Minibinder against a bacterial Ap4A HIT family hydrolase: mutation notes

The target is a bacterial diadenosine tetraphosphate (Ap4A) hydrolase of the HIT family, an enzyme class that breaks down the nucleotide Ap4A. The binder is a 67-residue, three-helix minibinder. All structures and binding effects on this page are computed predictions; none has been measured.

Target sequence: MFTLDPRLEGDTIPVIQLGLSTVLLMDEPAWPWLILVPMRADVRELTDLSADERQVLIEEIALAERVLARLHRPDKLNVGALGNMVPQLHIHVIARHTTDPAWPRPVWGAVERTRHPPAAAADMVAALRTAFAAEARSDG

Starting binder sequence: MLTEKEAYKEAYKEAREKMLFILREISGFSEEEVKLFMKNNKRGFKAYMRIPLRRIRKENGLPDLPD

The two are predicted to dock like this:
Amino acid sequence: MFTLDPRLEGDTIPVIQLGLSTVLLMDEPAWPWLILVPMRADVRELTDLSADERQVLIEEIALAERVLARLHRPDKLNVGALGNMVPQLHIHVIARHTTDPAWPRPVWGAVERTRHPPAAAADMVAALRTAFAAEARSDG
Amino acid sequence: MLTEKEAYKEAYKEAREKMLFILREISGFSEEEVKLFMKNNKRGFKAYMRIPLRRIRKENGLPDLPD
């Protein structure tokens, strides 16, 4: 049975469930920051997923990238999976601007932790959900 | 035993039913949002349906799906 790690749940706001992954918004207003968690029990590493499941995951990561690109027009997207503190497999997808507070370094530990104001969080989630529904397939 | 065509139709049906359930019941999309997502996510859906397709082909003695 799949259960989201409480540390992920406590640090994030639910956005949408996709075919394989649940999509969470990191509760950190300094960056537009999504987390994808494959909804399979006992998955710690990518190799715990089947080859087909990894293909689904990469398509879901790509979709999350297009959503962030559409909404935030970042200079770069960062994609990472860092499981030393939270071992449950979770994939970060982060919109980066050359003006953001951590550029060019990874975002981890770069700012004092704050949270989204509740109304701003609700607006962001609504915008994300609309963008997930609306993103056009790219053929190439 | 299913043919290749029948296995594809069965896998498509299974994957579509699961995806629609997730979008409607878990993600809470409206019917318009579901239609838009399915229209726009054809590549993602094709990847998603490979999971039941590989299983159904194996159950029916068909050649394994290439990676």

The site on the target combines a strand (Ile16, Gln17) and its following loop, an acidic helix (Asp52, Glu53, Glu59, Glu60), and the end of another helix running from Arg129 through Ala133 and Ala134 into a loop at Arg137. In the starting model, binder helix 1 lies on the strand, Phe29 and helix 2 cover the alanine-rich helix end, and helix 3 faces the acidic helix, with binder Arg50 and Arg54 both forming salt bridges to target Asp52. Each mutant below is compared with the working design, meaning the best one so far.

The F29Q/F37Y mutant is predicted to weaken binding strongly. In the working design, Phe29 sits in the loop after helix 1 and packs against target Ile16, Arg129 and Ala133, while Phe37 on helix 2 packs against Leu18, Leu63 and Ala133. Neither replacement is placed reliably by the model. Both add polarity to largely nonpolar contacts, which probably hurts, though the pair can't be separated. The working design stays as it is.

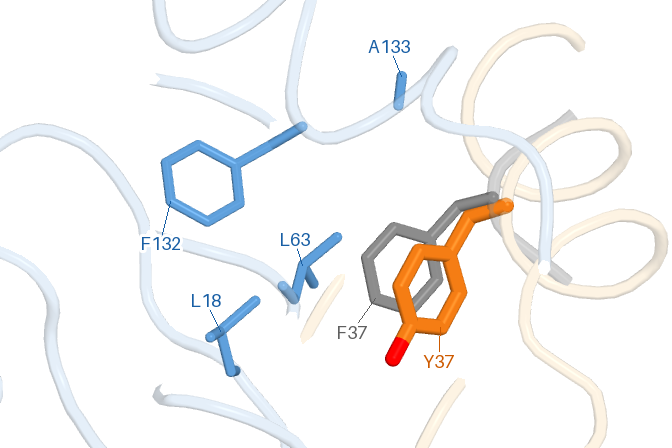
Close-up of F37Y laid onto the earlier design's pose, with the old side chain gray, the new one orange and target residues Leu18, Leu63, Phe132 and Ala133 blue. Each close-up shows one of several predicted models, with close polar atoms joined by dashes; the text counts only contacts that most of the models share.

F29H/N40Q is also expected to reduce affinity by a large margin, and it is not kept. Phe29 again gives way to a more polar side chain. Asn40, on helix 2, uses its side chain to hydrogen-bond the backbone of target Ala134 and also packs on Ala136; glutamine keeps the amide but is longer, which may disturb that fit. The new contacts are too uncertain to say which mutation matters more.

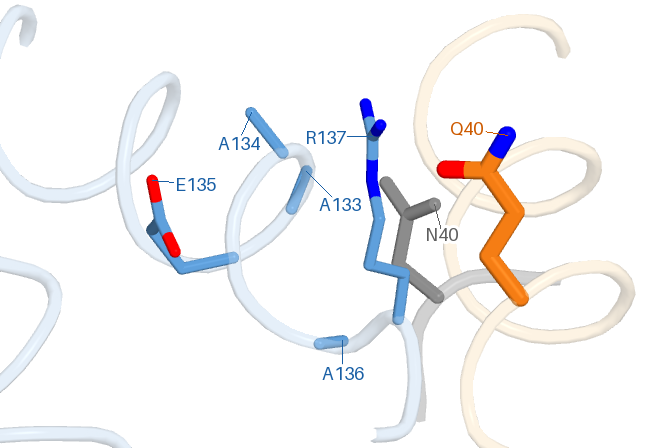
Close-up of N40Q with target residues Ala133, Ala134, Glu135, Ala136 and Arg137.

A47N, a single mutation, is predicted to diminish binding severely. Ala47 is on helix 3, where its small nonpolar side chain packs against target Gln55 and Val56. Asparagine brings a polar group to this spot, a likely reason for the loss, although its own position in the model is unclear. Alanine stays.

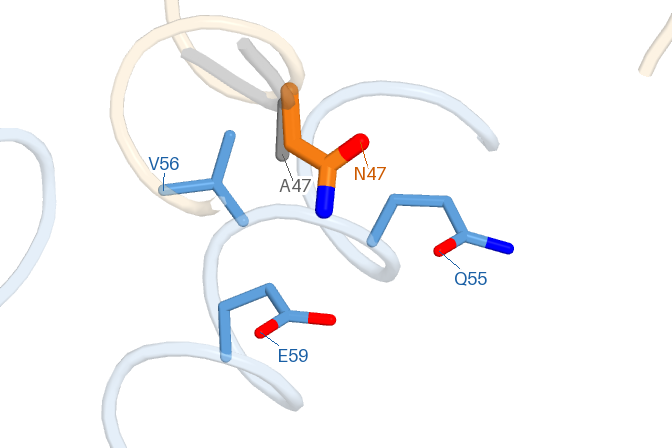
Close-up of A47N laid onto the earlier design's pose, with target residues Gln55, Val56 and Glu59.

With E33M/Y48L, binding is again predicted to be much weaker, and neither mutation is carried forward. Binder Glu33 packs on target Ala133, and Tyr48 on helix 3 packs on Gly19 and Val56. Leucine removes the aromatic ring at 48, which may cost contact, but the modelled placement of both new residues is doubtful and their effects are not isolated.

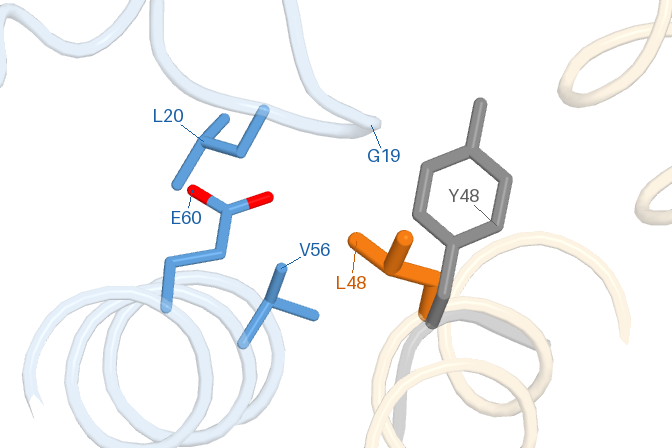
Close-up of Y48L laid onto the earlier design's pose, with target residues Gly19, Leu20, Val56 and Glu60.

K42P/G44L is predicted to strengthen binding, and both mutations enter the working design. At the start of helix 3, Lys42 and Gly44 make little contact with the target. Leu44 now packs on target Glu59 and Glu60, while Pro42 finds no lasting partner. The added side-chain surface at 44 is a plausible source of the gain, which outweighs a lost contact between binder Met19 and target Gly19, but proline's share is unknown.

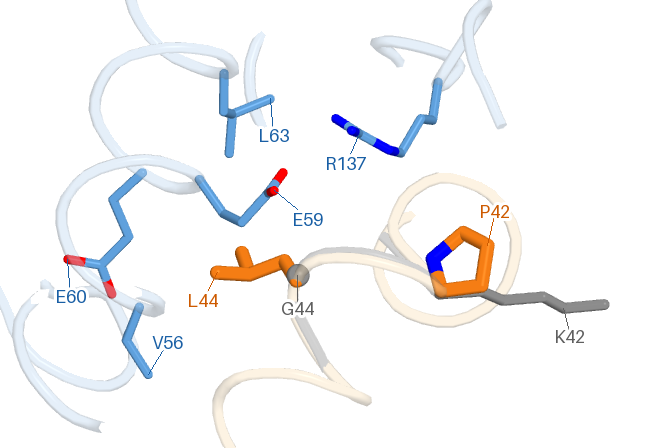
Close-up of K42P and G44L with target residues Val56, Glu59, Glu60, Leu63 and Arg137.

The L23S/L36V mutant is expected to lose a great deal of affinity, so both leucines remain. Leu23 on helix 1 only grazes target Gln17; Leu36 on helix 2 packs on Ala134. In the mutant the whole binder shifts: Val36 meets Arg137 instead, and Ile22, Ile26 and Ser27 all lose contacts with Gln17. Both mutations shrink a nonpolar side chain, which may undermine the original pose, but they are not tested apart.

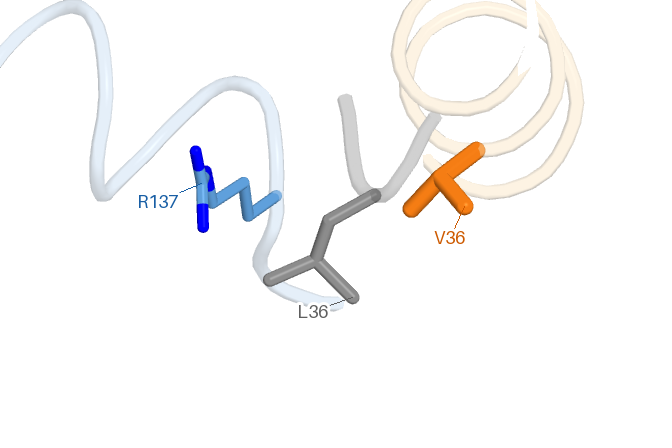
Close-up of L36V, with the old binder laid onto the new pose and target residue Arg137.

N40R/R43G is predicted to leave binding about where it was, and the working design does not change. Arg40 keeps the side-chain hydrogen bond to the backbone of target Ala134 but gives up packing on Glu135. Gly43 abandons the salt bridge that Arg43 makes with Glu59, yet also removes a positive charge from beside target Arg137. These opposing charge effects may roughly cancel.

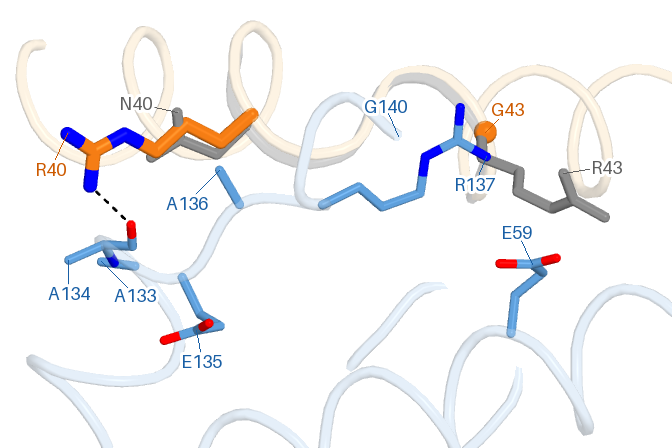
Close-up of N40R and R43G with target residues Glu59, Ala133, Ala134, Glu135, Ala136, Arg137 and Gly140.

F29S, tested alone, is predicted to weaken binding sharply. Ser29 has no lasting contact with the target, and the binder moves: Glu25 gains contacts with target Ile16 and Arg129, while Ile22 and Ile26 leave Gln17. Serine is too small and polar to replace the nonpolar surface of phenylalanine, the likely cause. Phe29 stays.

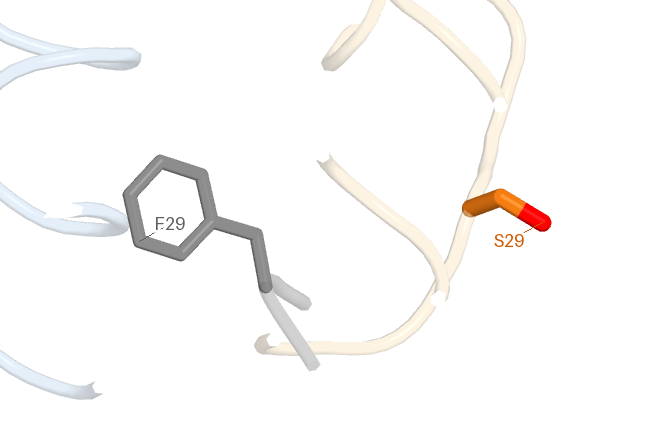
Close-up of F29S, with the old binder laid onto the new pose and no target residue close enough to be drawn.

For F29M/Y48F, predicted affinity is essentially unchanged, and the working design is retained. Met29 holds on to target Ala133 but not Ile16 or Arg129; Phe48 keeps the contacts of Tyr48 with Gly19 and Val56. Both replacements are large and nonpolar, which may be why the pair is tolerated.

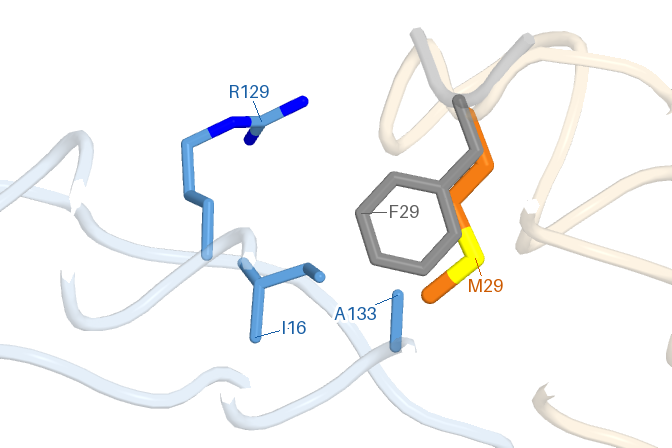
Close-up of F29M with target residues Ile16, Arg129 and Ala133.

F29R alone is expected to reduce affinity heavily, and is dropped. Arg29 makes no steady contact, and the binder shifts again. Binder Glu25 gains a salt bridge with target Arg129, but this evidently does not compensate in the prediction. Placing a positive charge where phenylalanine packs beside Arg129 is probably unfavorable.

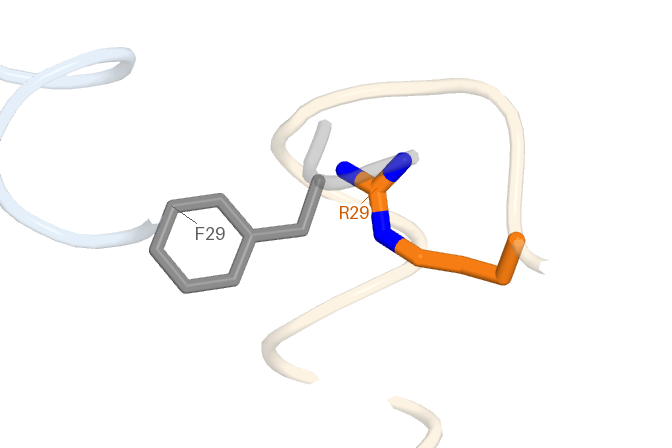
Close-up of F29R, with the old binder laid onto the new pose and no target residue close enough to be drawn.

F37Y/L44F is predicted to diminish binding strongly, so Phe37 and Leu44 stay. Tyr37 would bring a hydroxyl group to the nonpolar contacts with target Leu18, Leu63 and Ala133, and Phe44 would put a bulkier ring against Glu59 and Glu60. Either could be responsible; the model gives no dependable placement for them.

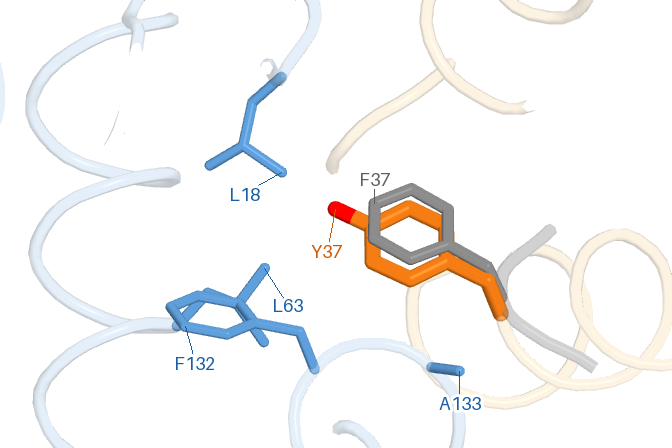
Close-up of F37Y laid onto the earlier design's pose, with target residues Leu18, Leu63, Phe132 and Ala133.

N41Q/A47L is predicted to boost binding, and both mutations join the working design. Gln41, in the loop before helix 3, still packs on target Leu63, and its side chain adds a hydrogen bond to the backbone of Glu135. Leu47 exchanges Val56 for Gln55 and Glu59. Longer side chains reaching more of the target may explain the gain, despite a lost hydrogen bond between binder Arg50 and Gln55, but the two contributions remain unseparated.

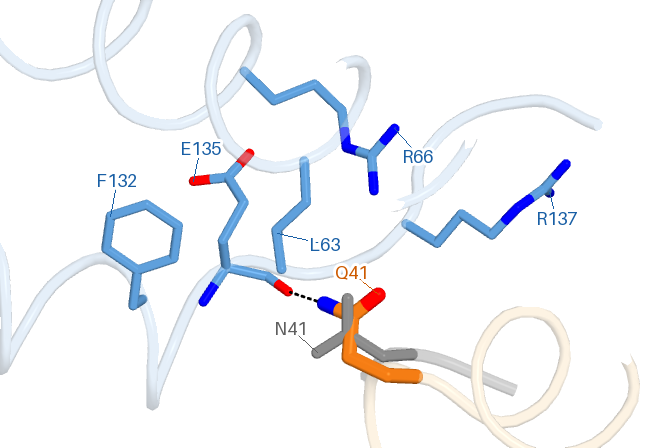
Close-up of N41Q with target residues Leu63, Arg66, Phe132, Glu135 and Arg137.

G28I, a single mutation, is predicted to cause a large loss of binding, and Gly28 is kept. This loop glycine lies just beside target Arg129. Ile28 makes no lasting contact, and the binder shifts, with Ile22 and Ile26 leaving Gln17. The bulk of isoleucine is probably poorly accommodated here.

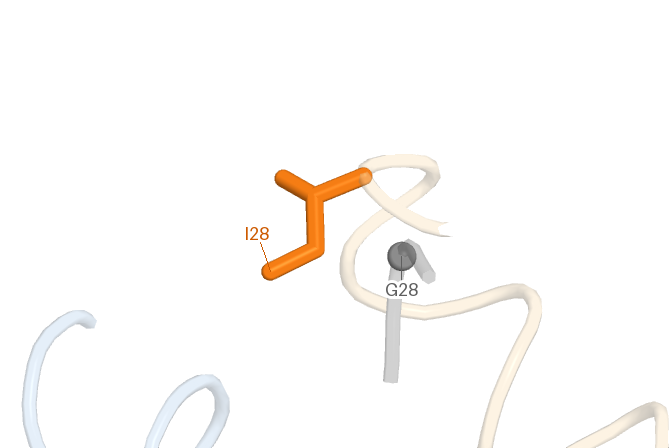
Close-up of G28I, with the old binder laid onto the new pose and no target residue close enough to be drawn.

M19F/L44F is expected to weaken binding greatly, and it is rejected. The contacts do not readily explain this: Phe19 packs on target Gly19, Phe44 still packs on Glu59 and Glu60, and Phe37 gains Phe132. The one listed loss is Arg43's packing on Glu59, which seems small beside the predicted effect.

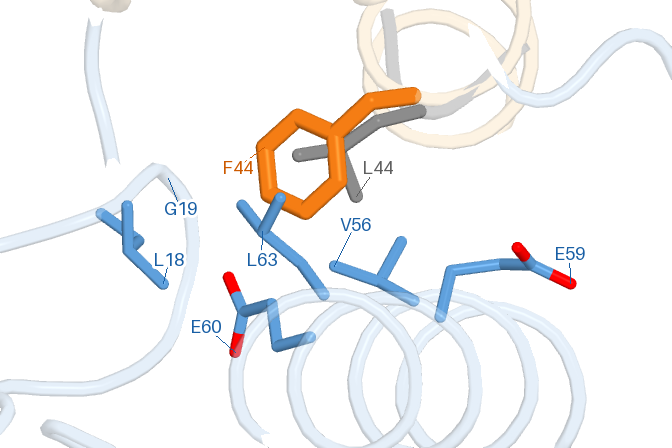
Close-up of L44F with target residues Leu18, Gly19, Val56, Glu59, Glu60 and Leu63.

S27N, on its own, is predicted to enhance affinity and becomes part of the working design. Ser27, at the end of helix 1, hydrogen-bonds the backbone of target Gln17 through its side chain and Arg129 through its own backbone. Asn27 keeps both bonds and adds packing on Ile16 and Gln17. Its larger polar side chain probably accounts for the gain, even though Ile22, Leu36 and Phe37 each lose a contact.

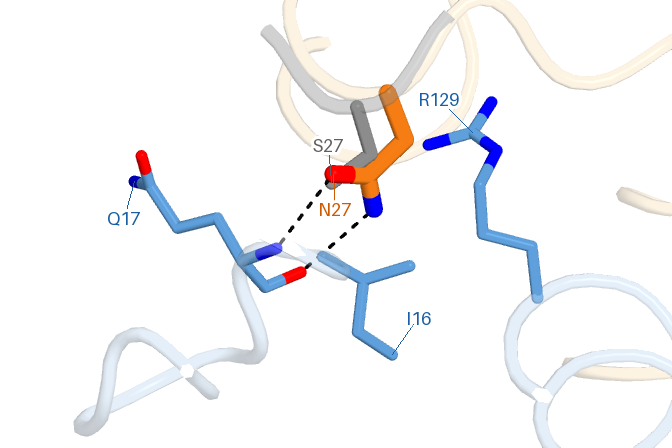
Close-up of S27N with target residues Ile16, Gln17 and Arg129.

F37M/Y48G is predicted to weaken binding plainly, and the working design stands. Met37 keeps Ala133 but loses packing on Leu18 and Leu63, and Gly48 all but loses the target. Giving up two aromatic side chains likely reduces the nonpolar contact, with the split between them unknown.

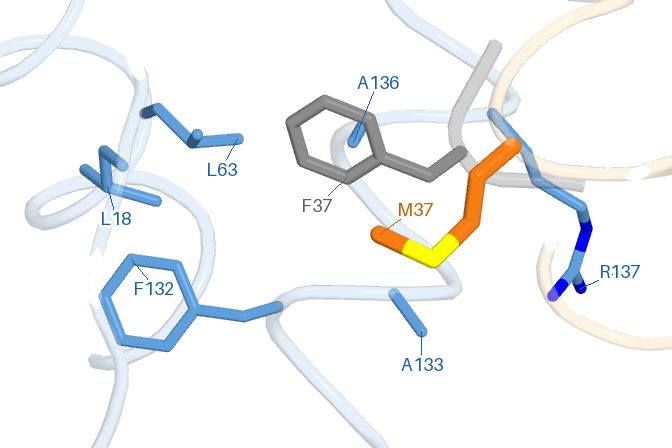
Close-up of F37M with target residues Leu18, Leu63, Phe132, Ala133, Ala136 and Arg137.

The best design overall is therefore the starting binder with S27N, N41Q, K42P, G44L and A47L, and its predicted binding is far stronger than that of the start.

Final binder sequence: MLTEKEAYKEAYKEAREKMLFILREINGFSEEEVKLFMKNQPRLFKLYMRIPLRRIRKENGLPDLPD

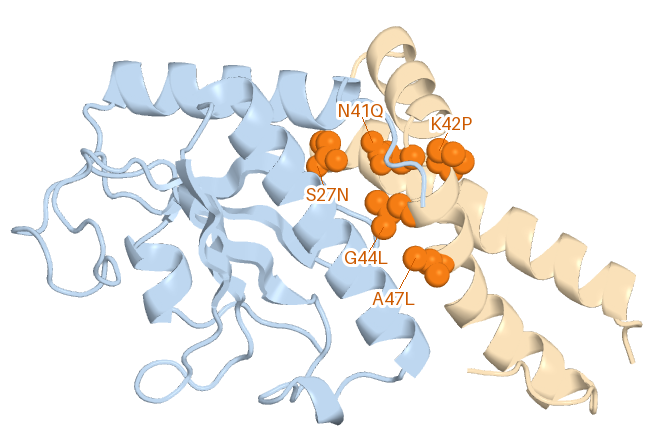
The whole final complex, with the target pale blue, the binder pale orange and the side chains that differ from the start shown as orange spheres.

Taken together, the predictions favor a nonpolar anchor flanked by well-placed polar and charged groups. Position 29 wants a large nonpolar side chain against Ile16, Arg129 and Ala133: serine and arginine fail alone, glutamine and histidine fail in pairs, and methionine is tolerated alongside Y48F. Phenylalanine looks best at 37, facing Leu18 and Leu63, though tyrosine and methionine are tried there only with partners. An aromatic residue seems to suit 48, with the same caveat.

Along the acidic helix, leucine is favored at 44 and 47, while asparagine at 47 and probably phenylalanine at 44 are best avoided. Arg50 and Arg54 keep their salt bridges to Asp52 in the final model, so they are sensible to retain, although neither is mutated here. Arg43 may be less essential, since its loss is tolerated together with N40R. Near the strand and the helix end, asparagine at 27 and glutamine at 41 offer side-chain hydrogen bonds to the target's backbone; the first is supported by a single mutation, the second only as part of a pair. Gly28 should stay small.